Nanobody mutations against a Leptospira RRM domain-containing protein

Target, an RRM domain-containing protein from Leptospira: MFKEGEYLFATQEGVTEEELRTLFGEYEIIKLSPLIVRDRSFLLVVKNDPGLAAMENKVSAFGRIRYIERNQILQKYKTKP

Starting nanobody, numbered sequentially along the chain: QVQLQESGGGLVQAGGSLRLSCAASGNISSNDIMGWYRQAPGKEREFVAGIIPTLTPYADSVKGRFTISRDNAKNTVYLQMNSLKPEDTAVYYCAAFVNADGTLYWGQGTQVTVSS

Predicted structure:
Amino acid sequence: MFKEGEYLFATQEGVTEEELRTLFGEYEIIKLSPLIVRDRSFLLVVKNDPGLAAMENKVSAFGRIRYIERNQILQKYKTKP
Amino acid sequence: QVQLQESGGGLVQAGGSLRLSCAASGNISSNDIMGWYRQAPGKEREFVAGIIPTLTPYADSVKGRFTISRDNAKNTVYLQMNSLKPEDTAVYYCAAFVNADGTLYWGQGTQVTVSS
């Protein structure tokens, strides 16, 4: 199970927060937070979630996102940031 | 529905230039993302350049040599390719992400061949 409207993603080098806010802004960003700075990974929470398929297509079109996935429901062995 | 048609590919010597065009038809807006990808034989398709409002991301391998631009009145995106290298040889695909339906559309591709 996945948390609604929540995504984990990582960027290539040199992608700025302003670029990310432009990329995802149409979905009404609730939260955009660094998770592991060295990995350039982020938590994204949006109000108007387009769904994983549309999100994957959008980041592919941007071309500078290394991966994007839905944030999973917490399990006892998973570390929460 | 969106349909994309690339043109402008061909054979060019290393150091030369080409300009690719991609004409879009159908429901596409200025806020949608358009871009270029390429696929060399035996390799996976890779991102080359994109254009969204206020942003034009480039792959590191083409930065400074390629320039993407868009003419919204003509629904056309261009890729100006300068200082071409044999490593740029590939089929170049136009792509568009349409926000309204969440779909990534692809063109048929145009061959670019750079001889040494």
């Amino acid at each position: 199970m996945f948390k609604e409207g929540e995504y984990l993603f990582a960027t290539q080098e040199g992608v700025t927060e302003e670029e990310l806010r432009t990329l995802f802004g149409e979905y009404e960003i609730i939260k955009l937070s660094p998770l592991i700075v060295r990995d350039r990974s982020f938590l994204l929470v949006v109000k108007n979630d387009p769904g994983l398929a549309a999100m994957e297509n959008k980041v592919s079109a941007f071309g500078r996102i290394r991966y994007i996935e839905r944030n999973q429901i917490l399990q006892k062995y998973k570390t929460k940031p | 529905q969106v349909q994309l048609q690339e043109s402008g590919g061909g054979l060019v010597q290393a150091g030369g230039s080409l300009r690719l065009s991609c004409a879009a038809s159908g429901n596409i807006s200025s806020n949608d993302i358009m871009g270029w990808y390429r696929q060399a034989p035996g390799k996976e398709r890779e991102f080359v350049a994109g254009i969204i409002p206020t942003l034009t991301p480039y792959a590191d391998s083409v930065k400074g040599r390629f320039t993407i631009s868009r003419d919204n009145a003509k629904n056309t995106v261009y890729l100006q390719m300068n200082s071409l290298k044999p490593e740029d040889t590939a089929v170049y695909y136009c792509a568009a992400f349409v926000n309204a339906d969440g779909t990534l559309y692809w063109g048929q591709g145009t061959q670019v061949t750079v001889s040494s």

All structures and mutation effects described here are computed, not measured.

1. With the starting nanobody as the reference, what does P57R do in its CDR2 loop? Prediction: The mutation impairs binding. Proline packs against target F62. Arginine keeps that contact and forms a salt bridge with target E19, but also approaches target R64, where repulsion may offset the gain.

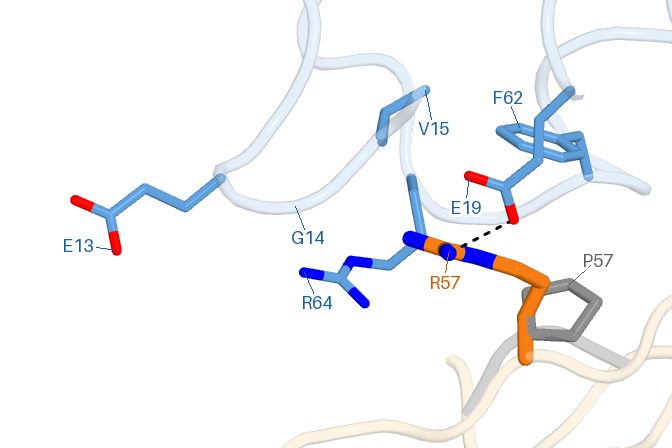
P57R near target E19, F62 and R64, with the old side chain gray, the new one orange and target residues blue. In every panel, a dashed line is a polar contact in that particular model; some don't hold up in repeat predictions, and the text doesn't count them.

2. How does N99E, in the binder's CDR3, fare? Prediction: Affinity is essentially unchanged, and the reference stays. Asparagine touches target E26 and hydrogen-bonds to K58. Glutamate makes a salt bridge with K58 and a hydrogen bond to Y27, but its charge lies near E26, so the effects may cancel.

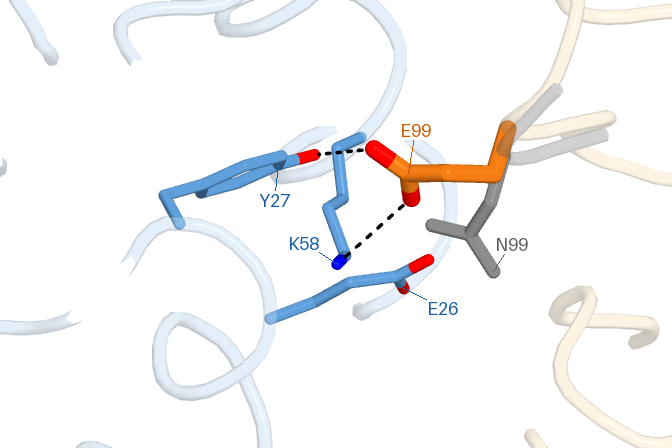
N99E with target E26, Y27 and K58.

3. What if the same position becomes leucine, N99L? Prediction: The calculation strongly disfavors it. No reliable complex emerges, so there are no new contacts to inspect. Leucine cannot hydrogen-bond to target K58 as asparagine and glutamate do, which suggests that this site needs a polar side chain.

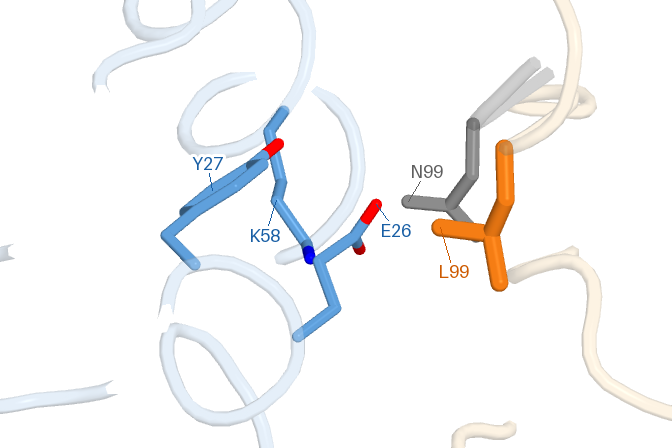
N99L with target E26, Y27 and K58.

4. What follows from I33Y in the binder's CDR1? Prediction: Affinity decreases sharply. Isoleucine rests against target K58 and A61, whereas the tyrosine design has no dependable placement on the target. The ring may be too bulky for this spot.

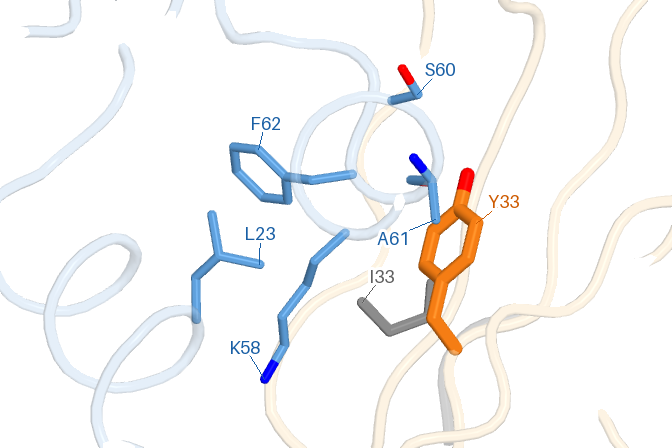
I33Y laid onto the reference's pose, with target K58, A61 and F62.

5. And P53L, in CDR2? Prediction: Binding improves, and this design becomes the reference. Proline has no consistent target contact, and leucine only grazes target T22. Meanwhile, binder F97 shifts from target A61 to A54. So little direct contact hardly explains the gain, which may come from a change in loop shape.

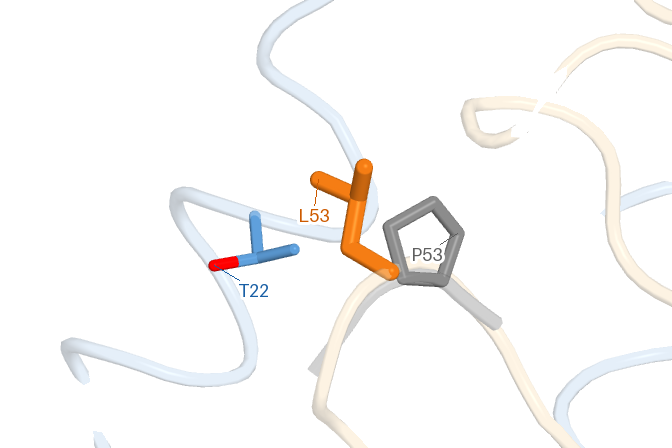
P53L with target T22.

6. How does P57R behave alongside L53? Prediction: It is disfavored by the calculation. Arginine retains proline's contact with target F62, hydrogen-bonds to that residue's backbone and reaches E19. However, binder framework residue F47 loses its packing on F62, which may cost more than the new contacts provide.

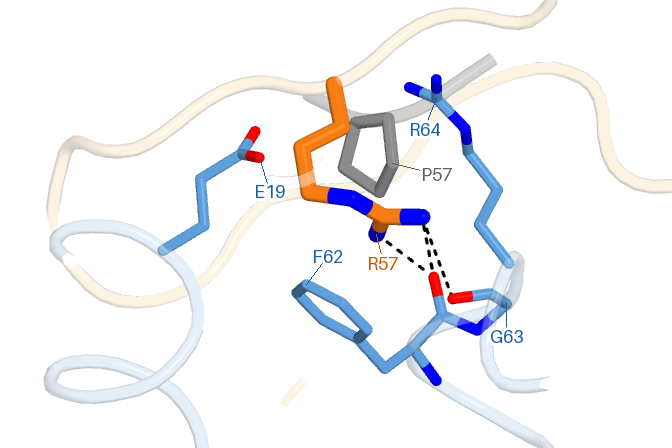
P57R with target E19, F62 and R64.

7. What happens when I52F in CDR2 is combined with N99E? Prediction: Affinity increases, and both mutations enter the reference. Isoleucine only brushes target T22 and L23, while phenylalanine packs against both. E99 again bonds to target K58 and Y27, though binder Y37 loses its hydrogen bond to the A61 backbone. Since N99E alone was neutral earlier, better packing at 52 is a plausible cause, but I52F is not tested alone.

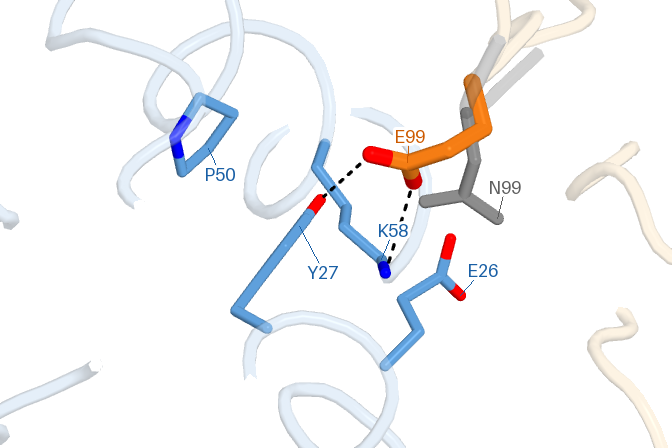
N99E, one of the two mutations, with target E26, Y27 and K58.

8. What is the effect of L55S in CDR2? Prediction: It impairs binding. Leucine lies across target E19, T22 and F62, and serine replaces all that packing with a hydrogen bond to E19. Nonpolar coverage seems to be worth more here than the polar bond.

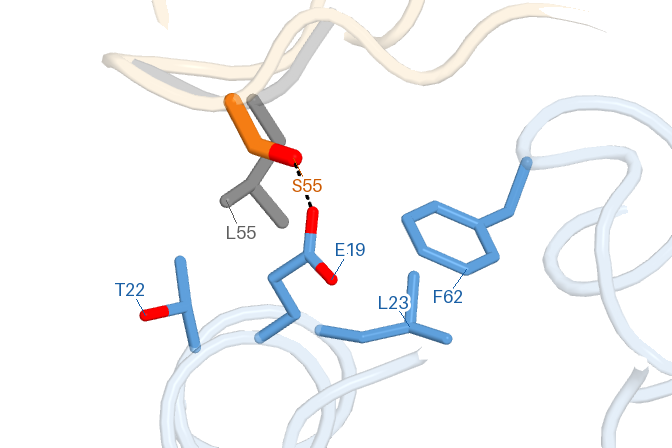
L55S with target E19, T22 and F62.

9. How do F52L and L55V fare together? Prediction: The calculation finds little difference, so the reference stands. Leucine at 52 preserves the packing on target T22 and L23. Valine at 55 keeps E19 and T22 but no longer reaches F62. Both positions apparently tolerate a smaller hydrophobic residue, at least as a pair.

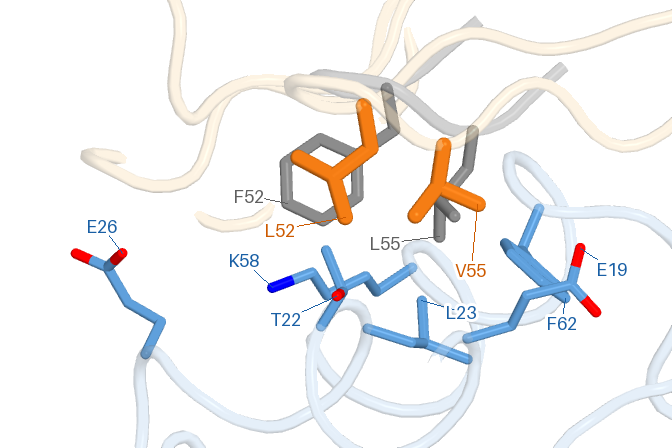
F52L and L55V with target E19, T22, L23 and F62.

10. What about L55Y together with G102N in CDR3? Prediction: Binding is severely impaired. Tyrosine keeps contact with target E19 and T22 but loses F62. Asparagine retains glycine's backbone hydrogen bond to target N57 and adds contact with A54, while binder F97 moves from A54 to A61 and E99 leaves Y27. Either mutation, or both, could be responsible.

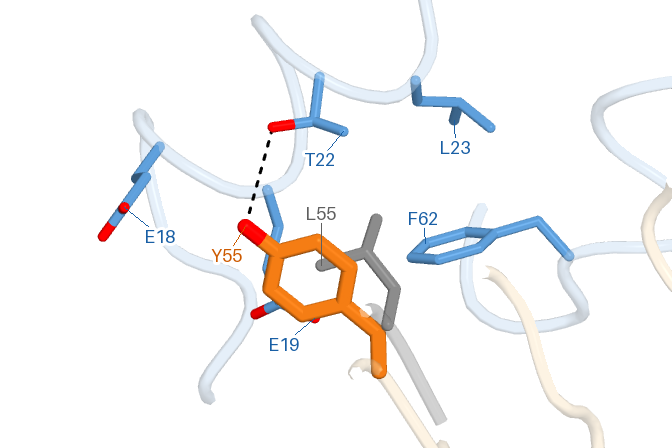
L55Y, one of the two mutations, with target E19, T22 and F62.

11. What does L104R do in CDR3? Prediction: Affinity decreases. Leucine packs against target N57, and arginine keeps this contact while adding a hydrogen bond to S60. The contacts alone do not explain the loss, though partly burying a charge without an acidic partner may be costly.

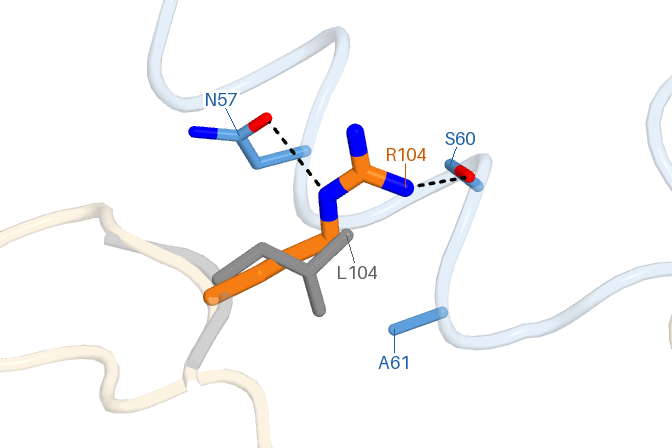
L104R with target N57, S60 and A61.

12. How does the binder respond to G102D? Prediction: The calculation strongly disfavors it. The backbone hydrogen bond to target N57 survives and aspartate touches A54, but its charge sits near target E26. Binder F97 loses A54 and E99 loses Y27, as in the design containing G102N. Repulsion and the disturbance of E99 may both contribute.

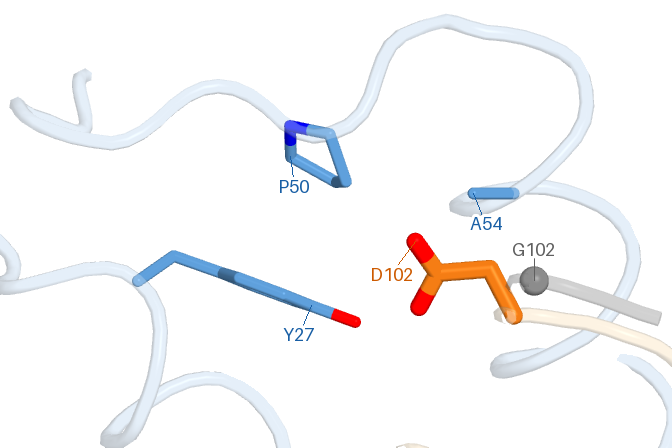
G102D with target Y27, P50 and A54.

13. What comes of G50V in CDR2? Prediction: Binding is about the same, and the mutation is not kept. Glycine scarcely meets target A61, whereas valine packs against F62. Binder Y37 regains its bond to the A61 backbone, and L53 replaces F52 against target T22. The contacts seem to be redistributed without net benefit.

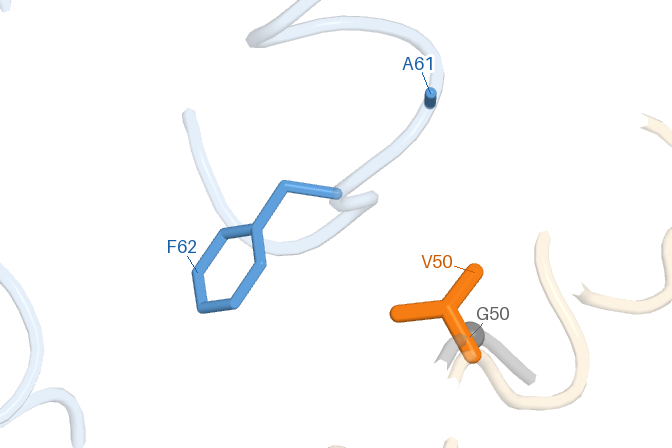
G50V with target A61 and F62.

14. What if binder position 104 takes lysine, L104K? Prediction: Affinity falls steeply. Lysine keeps leucine's contact with target N57, touches A61 and hydrogen-bonds to S60, while binder L53 takes over T22 from F52. The size of the loss is unexplained, but lysine and arginine together suggest that positive charge is unwelcome here.

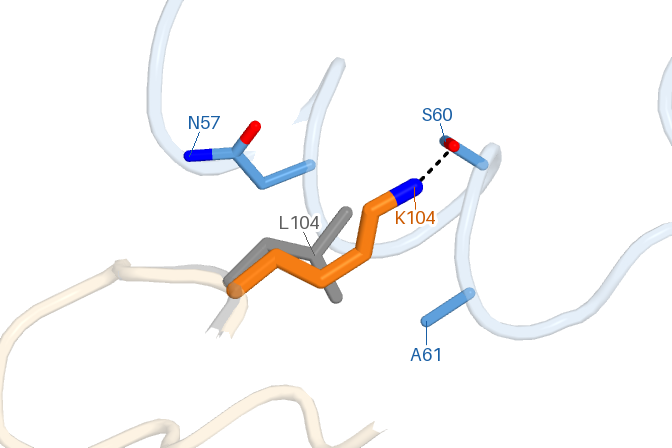
L104K with target N57, S60 and A61.

15. How does the CDR3 pair F97V and L104I fare? Prediction: Binding is greatly impaired. Phenylalanine spans target A54, N57 and K58, but valine reaches only N57 and A61. Isoleucine at 104 still packs against N57, and CDR2 contacts shift around target T22 and L23. Losing the broad aromatic surface is a likely cause, although the two mutations are not separated.

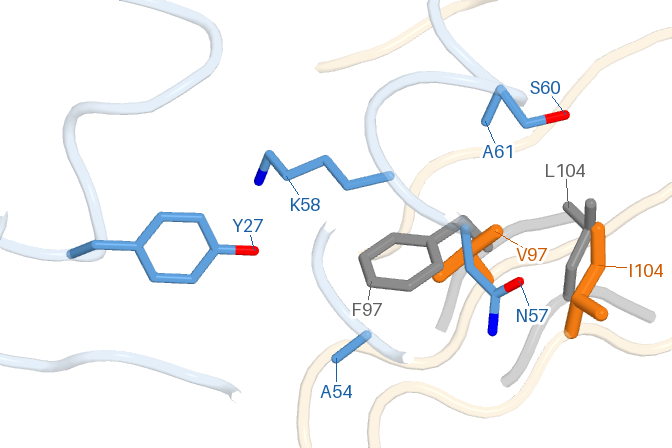
F97V and L104I with target A54, N57, K58 and A61.

16. What does L55D do in CDR2? Prediction: It is disfavored by the calculation. Aspartate gives up leucine's packing on target E19, T22 and F62, and places a negative charge beside E19. As with serine, the loss of nonpolar contact probably matters, and repulsion may add to it.

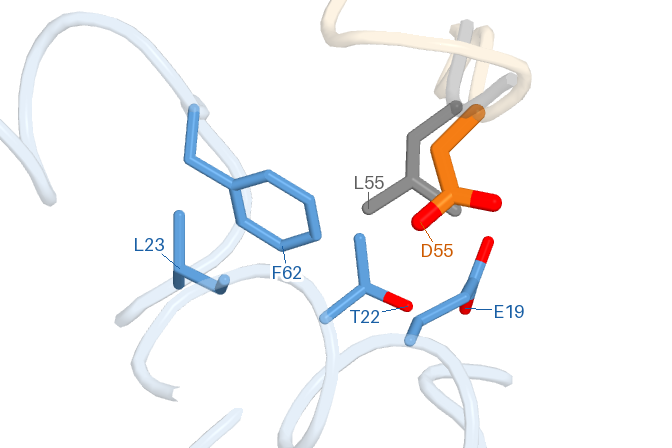
L55D with target E19, T22 and F62.

17. And G35S, in CDR1? Prediction: Affinity increases, making this design the reference. Glycine has no stable target contact, while serine hydrogen-bonds to the backbone of target A61. Its small hydroxyl appears to supply the kind of bond that binder Y37 lost in design 7, without displacing its neighbors.

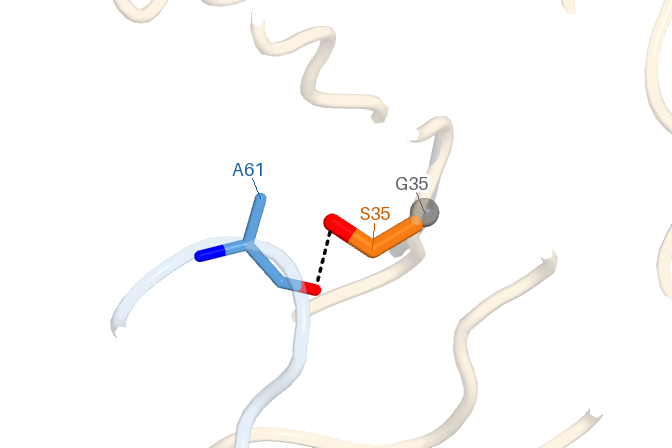
G35S with target A61.

18. How does P57R fare with F52, E99 and S35 present? Prediction: Affinity is little changed, and proline stays. Arginine keeps proline's packing on target F62 and R64, reaches V15 and forms a salt bridge with E19, again at the price of like charge near R64. Binder I33 and F52 gain contact with F62, though F52 loses K58. That extra packing may explain why the mutation is tolerated in this setting.

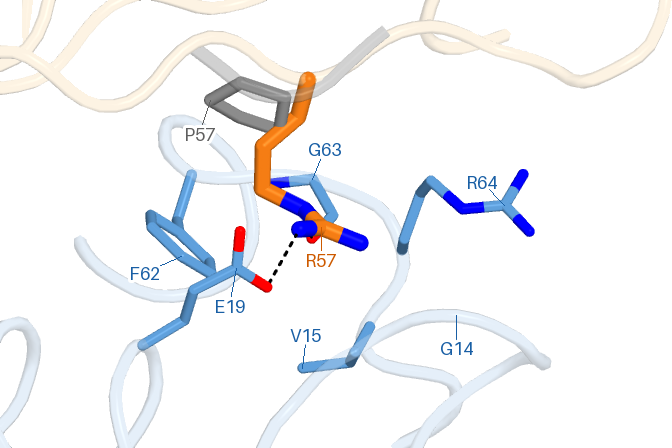
P57R with target V15, E19, F62 and R64.

19. What is the effect of G102Y in CDR3? Prediction: The calculation is indifferent, and glycine stays. Tyrosine preserves the backbone bond to target N57 and packs against P50 and A54, while binder F97 loses A54. Size alone therefore seems no obstacle at 102. Unlike the asparagine and aspartate designs, this one keeps E99 on target Y27, which may be the important difference.

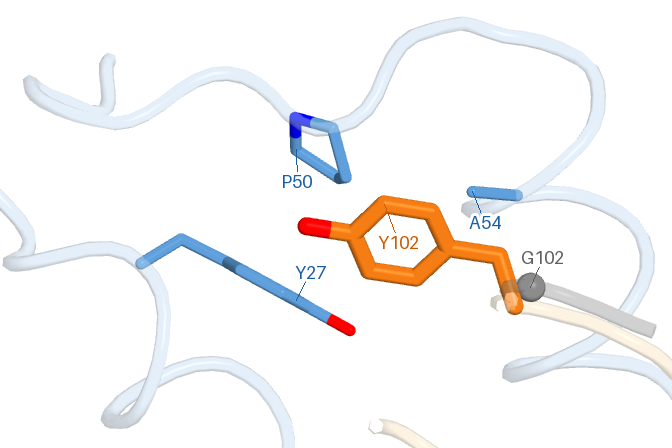
G102Y with target Y27, P50 and A54.

The best design overall is design 17, which carries G35S, I52F, P53L and N99E. Its complex is modelled with confidence, and it is predicted to bind far better than the starting nanobody.

Final sequence: QVQLQESGGGLVQAGGSLRLSCAASGNISSNDIMSWYRQAPGKEREFVAGIFLTLTPYADSVKGRFTISRDNAKNTVYLQMNSLKPEDTAVYYCAAFVEADGTLYWGQGTQVTVSS

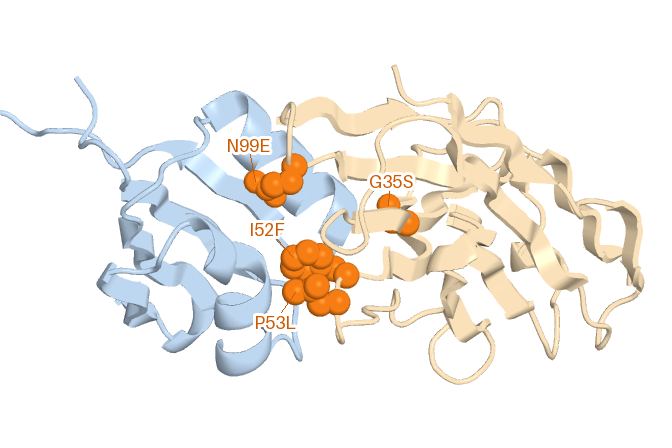
The final complex, with the target pale blue, the binder pale orange and the side chains that differ from the start as orange spheres.

What does this target want from a binder? The predictions favor hydrophobic side chains at binder positions 52 and 55, covering target T22, L23 and F62, with leucine beside them at 53. Binder F47 and P57 also pack against F62, while I33, F97 and L104 cover the target helix around N57, K58 and A61, where isoleucine, an aromatic ring and leucine, respectively, are best retained.

The favored polar contacts are a small hydroxyl at 35 for the target A61 backbone and asparagine or glutamate at 99 for K58. In the final model, binder Y37 also bonds to the target S60 backbone, the backbone of G102 to N57, and D60 to R64.

The predictions argue against tyrosine at 33, serine or aspartate at 55, leucine at 99, aspartate at 102 and positive charge at 104, and they show no benefit from arginine at 57. A new hydrogen bond or salt bridge seldom improves predicted binding here when it costs existing packing or brings like charges together.